Antibody substitutions at the interface with NudJ

The target is the bacterial phosphatase NudJ: MTGWRPTVAAIIERNGRFLVVEETDGVHPERVFNQPAGHVDPGETMLEAVVRETMEETGLPFTPRAFLGVYHLKAKNGRDYLRSAFIGTVPEGREPAPRDPVILACHWLTREEINARPRSSVVVACIDDYLAGTRYPLSVVEHVFSDR

The starting antibody Fv, with its heavy (HC) and light (LC) chains each numbered sequentially, is: VH: DVQLQESGPSLVKPSQTLSLTCSVTGDSFATLVWSWIRKFPGNRLEYMGYVNEKGYSEYNPSLKSRISITRDTSKNQYYLDLNSVTTEDTATYYCANLDEDYWGQGTLVTVSA VL: DIVLTQSPATLSVTPGNSVSLSCRASQSVKAELHWYQQKSHESPRLLIKYGSERVSGIPSRFRGRGRGTRFRLSINSVETEDFGMYFCQQDRLDIPTFGGGTKLEIK

Here is the predicted structure of the unmutated complex.
Amino acid sequence: MTGWRPTVAAIIERNGRFLVVEETDGVHPERVFNQPAGHVDPGETMLEAVVRETMEETGLPFTPRAFLGVYHLKAKNGRDYLRSAFIGTVPEGREPAPRDPVILACHWLTREEINARPRSSVVVACIDDYLAGTRYPLSVVEHVFSDR
Amino acid sequence: DVQLQESGPSLVKPSQTLSLTCSVTGDSFATLVWSWIRKFPGNRLEYMGYVNEKGYSEYNPSLKSRISITRDTSKNQYYLDLNSVTTEDTATYYCANLDEDYWGQGTLVTVSA
Amino acid sequence: DIVLTQSPATLSVTPGNSVSLSCRASQSVKAELHWYQQKSHESPRLLIKYGSERVSGIPSRFRGRGRGTRFRLSINSVETEDFGMYFCQQDRLDIPTFGGGTKLEIK
């Protein structure tokens, strides 16, 4: 069974800095940066998933505002990720803190600081598309539930 | 459609290198990533590492000082070399692709004097 | 490193009865926890992916639930072909790990 992995990511920008998490891959000792991100769970919409993942990884409530795009990441280990990236905001005046102990820290970093140690090239690709002005209305993402 | 078979010695002496081959048919373009997984006599499973379609490998950190996983694209074969074995390396060795749920039959390797 | 602890190690059951198998993770694996079955003289096969999604062809008597650190596999009305080993496996990190297994055997 081909293991396509539907994931979501949150693009959160404030004054030229992006909210990112610091993590490891479980293989290499280096710590790397990623957007708040993770799998869409069974029974969950993509919008629900991105809010939940941001809360788990940063402790902040995420408000989606726009859709950035879909990115196919073929990982070195053969996993195929379909990453749906959402642009949005978190409340001001609250410091991020991970609720998930696998996440080592949260940071507000510039594109260049993130590019020093990205988890994968998709992390910076999302930021570059955002900085280029790519945005779609959330309505382009539709969740259709078949009853019969 | 994809078929695979592990081959290699069933008995290896301590301190030697354990060398196994995984032969794959039905992956005509050699596009799949292949892993080695072993099952110890107590039924514990251990993921050992993989080699991808471009020859890049990653290993379980517990083994990385003595493991090598490689491929020969022209033969569609994938190799495990485990150096400096001890009796604790006695196990059934599988080649597998977890994402597709493909597994070989497994080959028992006993490490003893 | 994410350690998976399965319990019980052995579970004896009379066919027709129901059982529940436990898997605990040392850290959250979110929903990236999968269940495998391995019968005697066979290779492992995937039963449940992402905590609760049955693989195509797996009987509805197999049900998975859980998220985070606590997962269960239930088998309603165990059949004779269900006896064997059951393993949980996480792949939240790049190198997967497996639980120690639960042996399901006839009482």

Every structure and outcome here is a computer prediction, with nothing measured in the lab.

Q: HC V33 rests against target N77 and G78, and LC P96 grazes target R79. Might the HC V33->H/LC P96->K mutant be expected to bind more poorly than the starting design?

A: Yes, much poorer binding is expected. No reliable complex emerges, so the new contacts are unknown. Histidine may crowd the target loop, or lysine may repel target R79. The starting design remains the best design so far.

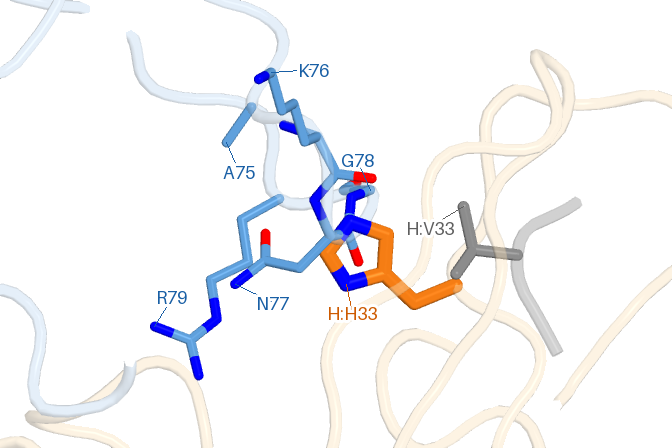
HC V33->H is overlaid on the earlier pose near target N77 and G78, with the old side chain gray, the new one orange and target residues blue. In every panel, a dashed line is a polar contact in that particular model; only those that persist from model to model count as bonds in the text.

Q: LC D91 forms a salt bridge with target R5 and lies against target R79, which LC P96 skims. If LC D91->T/LC P96->G were made, would the modelled grip loosen?

A: Yes, it is predicted to loosen greatly. LC T91 keeps a backbone hydrogen bond to target R79 but cannot form the salt bridge, and LC G96 makes little contact. The missing charge is a plausible cause, though glycine may also slacken the loop.

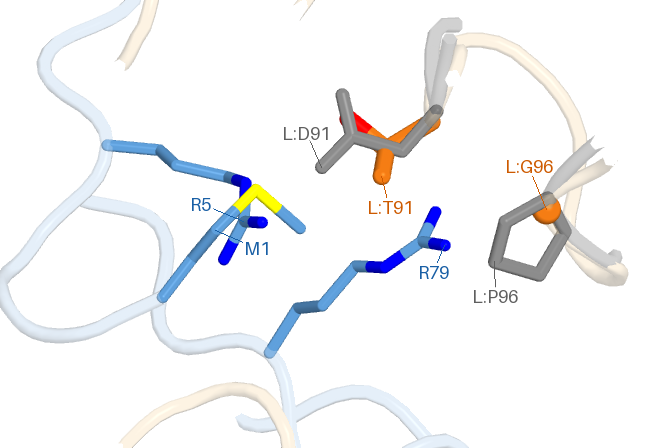
LC D91->T/LC P96->G is shown with target M1, R5 and R79.

Q: HC V33 sits against target N77 and G78, while LC E32 pairs with target R5 and hydrogen-bonds to target H39. Briefly, what do we predict for HC V33->S/LC E32->L?

A: Improved predicted binding, making this the best design so far. HC S33 hydrogen-bonds to the backbone of target N77. LC L32 gives up the polar contacts but still lies against target H39, and both HC D99 and LC D91 gain salt bridges to target R79. These gains may outweigh the losses, but neither substitution can take sole credit.

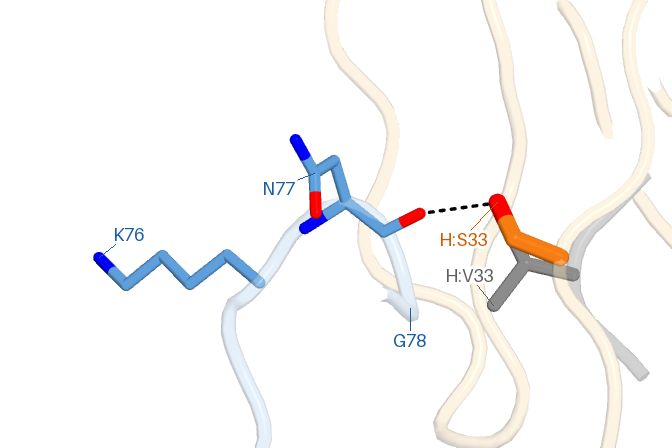
HC V33->S is shown with target K76, N77 and G78.

Q: LC Y50 leans on target P42, and LC D91 now pairs with target R5 and R79. Does LC Y50->F/LC D91->L make a better predicted binder?

A: No, a far worse one, with no dependable binding geometry. Phenylalanine removes only a hydroxyl, whereas leucine puts hydrocarbon where an acid balanced the target's arginines, so LC L91 is the likelier cause.

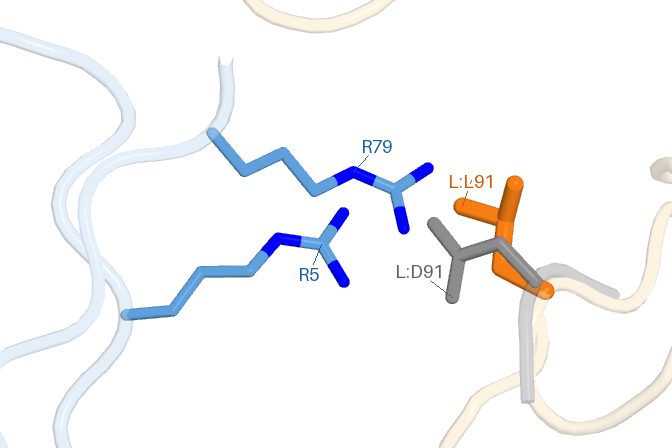
LC D91->L is overlaid on the earlier pose beside target R5 and R79.

Q: HC Y50 lies against target K76 and N77, and LC E53 just reaches target P42. Is HC Y50->R/LC E53->R predicted to bind worse?

A: Yes, much worse. HC R50 hydrogen-bonds to the backbone of target N77, but it loses target K76 and brings positive charge close to target R79. LC R53 remains peripheral. Losing the aromatic ring and adding repulsion could both contribute.

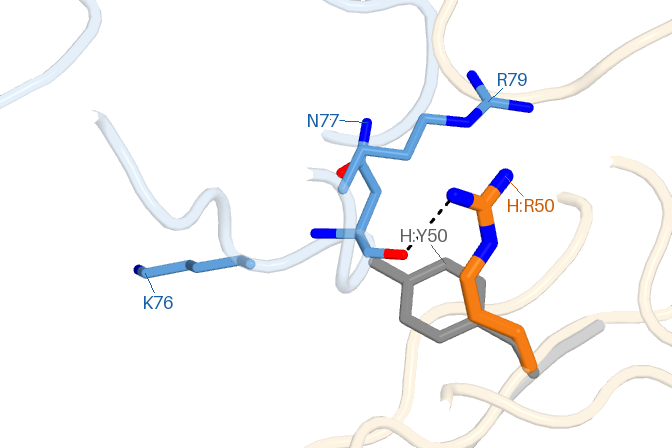
HC Y50->R is shown with target K76, N77 and R79.

Q: Beside HC Y50 and its contacts with target K76 and N77, HC E58 hydrogen-bonds to target H28. Might HC Y50->R/HC E58->H be expected to bind more poorly?

A: Yes, far poorer binding is expected, and the antibody finds no convincing placement. Both mutants carrying HC R50 fare badly, which casts suspicion on the arginine, although removing the neighboring acid may matter too.

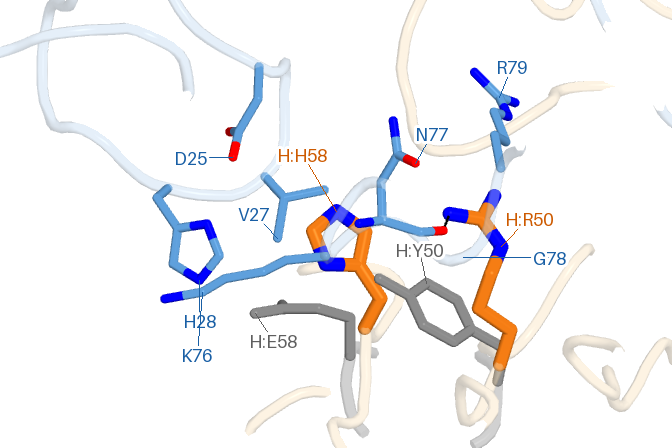
HC Y50->R/HC E58->H is shown with target residues including H28, K76, N77 and R79.

Q: LC K30 forms salt bridges with target E53 and E57 on a helix, and LC I95 rests on target V27. Would LC K30->R/LC I95->P lose grip in the prediction?

A: Yes, its predicted grip loosens. LC R30 extends the salt bridges to target E56 and D100, but LC P95 largely withdraws from target V27, and LC D94 loses its pairing with target R119. Proline may distort the LC loop by more than the added charge pairs can repay.

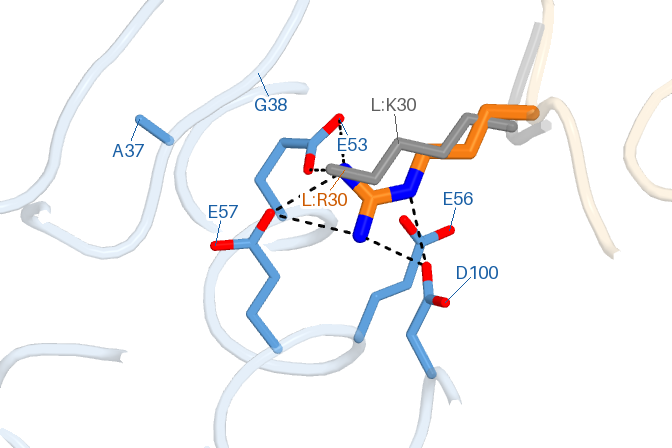
LC K30->R is shown with target E53, E56, E57 and D100.

Q: HC Y50 covers target K76 and N77, while HC E53 brushes target K74 and G78. Briefly, what is the forecast for HC Y50->S/HC E53->R?

A: Severely impaired predicted binding. HC S50 hardly reaches target N77, HC R53 sits near the like charge of target K74, and HC D99 loses its salt bridge to target R79. With both arginine and serine faring badly at HC 50, the tyrosine ring seems valuable, though it is never changed alone.

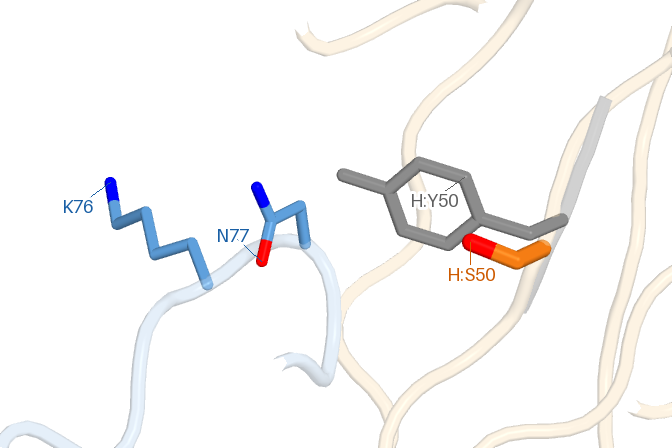
HC Y50->S is shown with target K76 and N77.

Q: HC N52 hydrogen-bonds to the backbone of target K76, and LC A31 is only just in reach of target D41. Is HC N52->W/LC A31->K a better binder in the model?

A: No, it is predicted to be a worse one. HC W52 spreads along target K74 through G78 without that hydrogen bond, and LC K31 meets target D41 without forming a salt bridge. The added contact does not explain the decline; perhaps the bulkier side chains fit awkwardly.

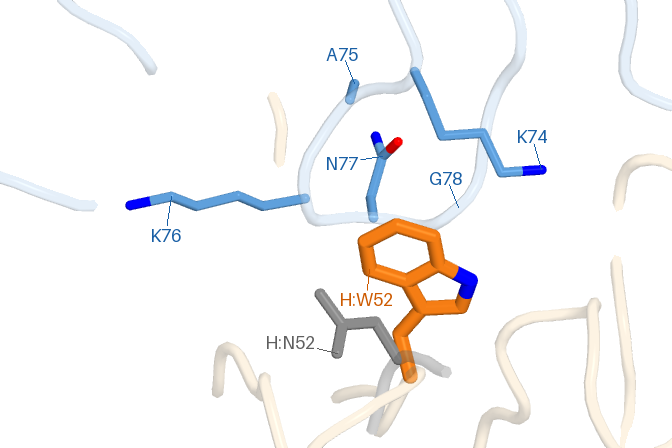
HC N52->W is shown with target K74 through G78.

Q: HC E100 lies against target T2, and LC D91 pairs with target R5 and R79. Is HC E100->S/LC D91->Q expected to bind worse?

A: Yes, far worse in the prediction, which yields no trustworthy complex. Glutamine is polar but uncharged. Threonine, leucine and glutamine at LC 91 all accompany large losses, suggesting that the negative charge matters, although each comes with a second substitution.

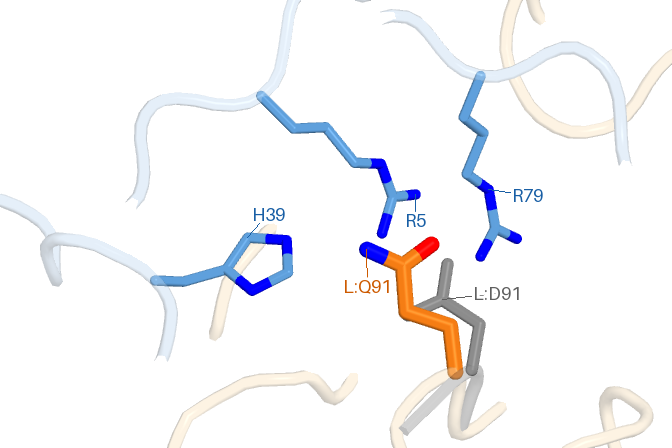
LC D91->Q is overlaid on the earlier pose near target R5, H39 and R79.

Q: HC N52 bonds to the target K76 backbone, and LC L93 touches target G26 in another loop. Might HC N52->S/LC L93->F be expected to bind more poorly?

A: No, it is expected to bind better, and it becomes the best design so far. HC S52 settles against target N77, while LC F93 reaches target D25, G26 and V102. The ring may help by spanning these loops, and serine may fit where tryptophan was too large, but their shares cannot be separated. The old hydrogen bond appears dispensable.

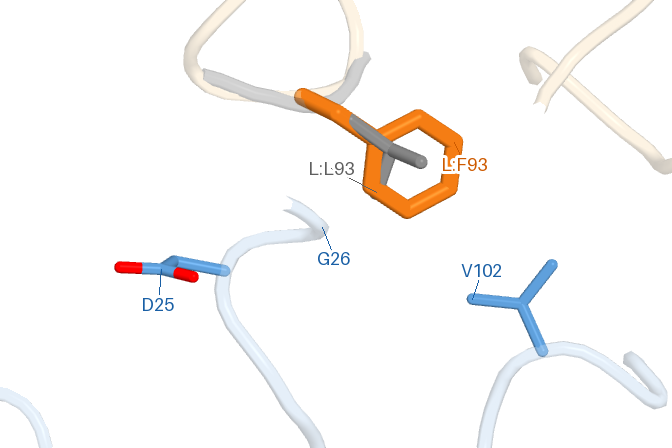
LC L93->F is shown with target D25, G26 and V102.

Q: LC K30 pairs with target E53 and E57, and LC S52 is on the fringe of target P42. If LC K30->V/LC S52->D were made, would its computed grip weaken?

A: Yes, the computed grip weakens sharply, leaving no credible docked structure. Valine cannot form the lysine's salt bridges, and aspartate adds negative charge on the side facing the target's acids. Both changes probably spoil the charge match.

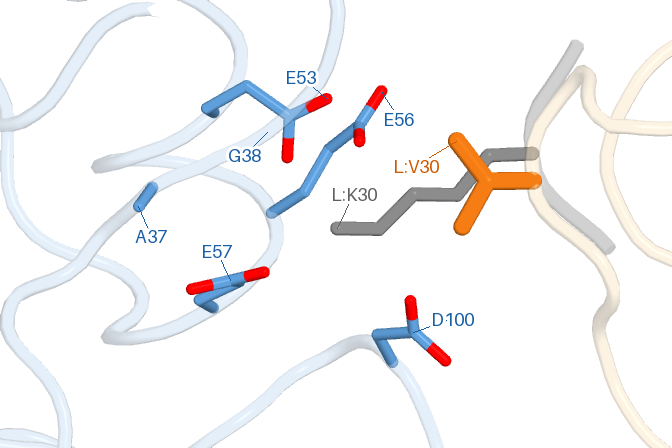
LC K30->V is shown with target E53, E56, E57 and D100.

Q: HC E53 makes glancing contact with target K74 and G78, and LC Q27 rests on target V102. Briefly, how does HC E53->D/LC Q27->R affect predicted binding?

A: It has essentially no predicted effect, so neither substitution is kept from this mutant. HC D53 gains a salt bridge to target K74, and LC R27 still rests on target V102. The new bridge may be worth little, as exposed ones often are, or the arginine may offset it.

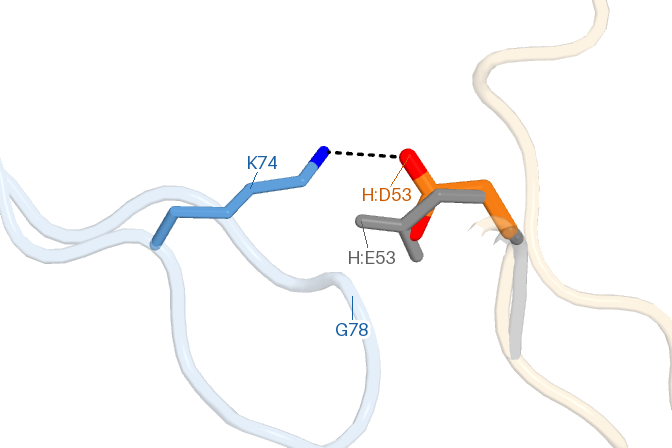
HC E53->D is shown with target K74 and G78.

Q: HC S33 hydrogen-bonds to the target N77 backbone, and LC L32 sits against target H39. Does HC S33->G/LC L32->K give a better predicted binder?

A: No, a much worse one, whose position on the target is uncertain. Glycine has no hydroxyl for that bond, and lysine would bring positive charge near target R5. Either could be responsible.

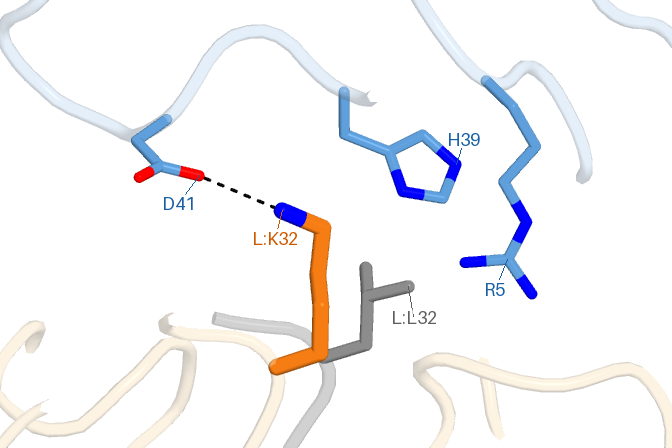
LC L32->K is shown with target R5, H39 and D41.

Q: HC E53 skims target K74 and G78, and LC S28 scarcely meets target D100 and V102. Is HC E53->D/LC S28->Y predicted to bind worse?

A: No, it is predicted to bind better, and both substitutions are kept. HC D53 again pairs with target K74. LC Y28 hydrogen-bonds to target E56 and lies against E56, D100 and P101, linking the target's helix and loop. Since HC D53 brought no gain alongside LC R27, the tyrosine is the likelier source, though it is not tested alone.

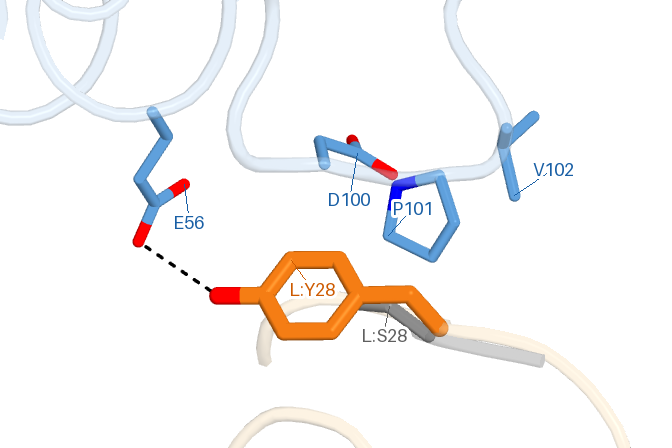
LC S28->Y is shown with target E56, D100, P101 and V102.

This mutant is the best overall, with a confidently modelled interface and far better predicted binding than the start. It carries HC V33->S/HC N52->S/HC E53->D/LC S28->Y/LC E32->L/LC L93->F.

Its sequence is: VH: DVQLQESGPSLVKPSQTLSLTCSVTGDSFATLSWSWIRKFPGNRLEYMGYVSDKGYSEYNPSLKSRISITRDTSKNQYYLDLNSVTTEDTATYYCANLDEDYWGQGTLVTVSA VL: DIVLTQSPATLSVTPGNSVSLSCRASQYVKALLHWYQQKSHESPRLLIKYGSERVSGIPSRFRGRGRGTRFRLSINSVETEDFGMYFCQQDRFDIPTFGGGTKLEIK

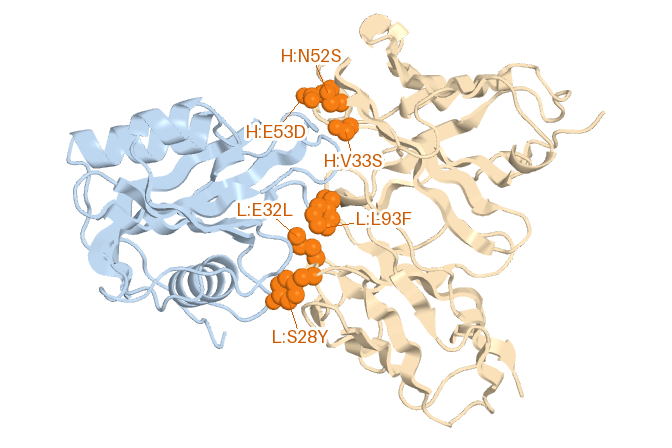
The final complex is shown with the target pale blue, the binder pale orange and side chains that differ from the start as orange spheres.

What does NudJ want from a binder? The predictions favor charges matched to each patch: acids at LC 91 and HC 99 facing target R5 and R79, and lysine at LC 30 facing target E53 and E57, supported by LC R67 along the same helix. Around target N77, they favor tyrosine at HC 50 with small serines at HC 33 and HC 52. They also favor aromatic rings at LC 28 and LC 93 beside the target's D100 to V102 loop, leucine at LC 32 against target H39, and isoleucine at LC 95 against target V27.

With the caution that every substitution comes paired with another, the predictions argue against neutralizing LC 91 or LC 30, placing positive charge near target R5, K74 or R79, adding bulk at HC 33 or HC 52, and putting proline at LC 95. Extra salt bridges or contacts do not by themselves ensure better predicted binding.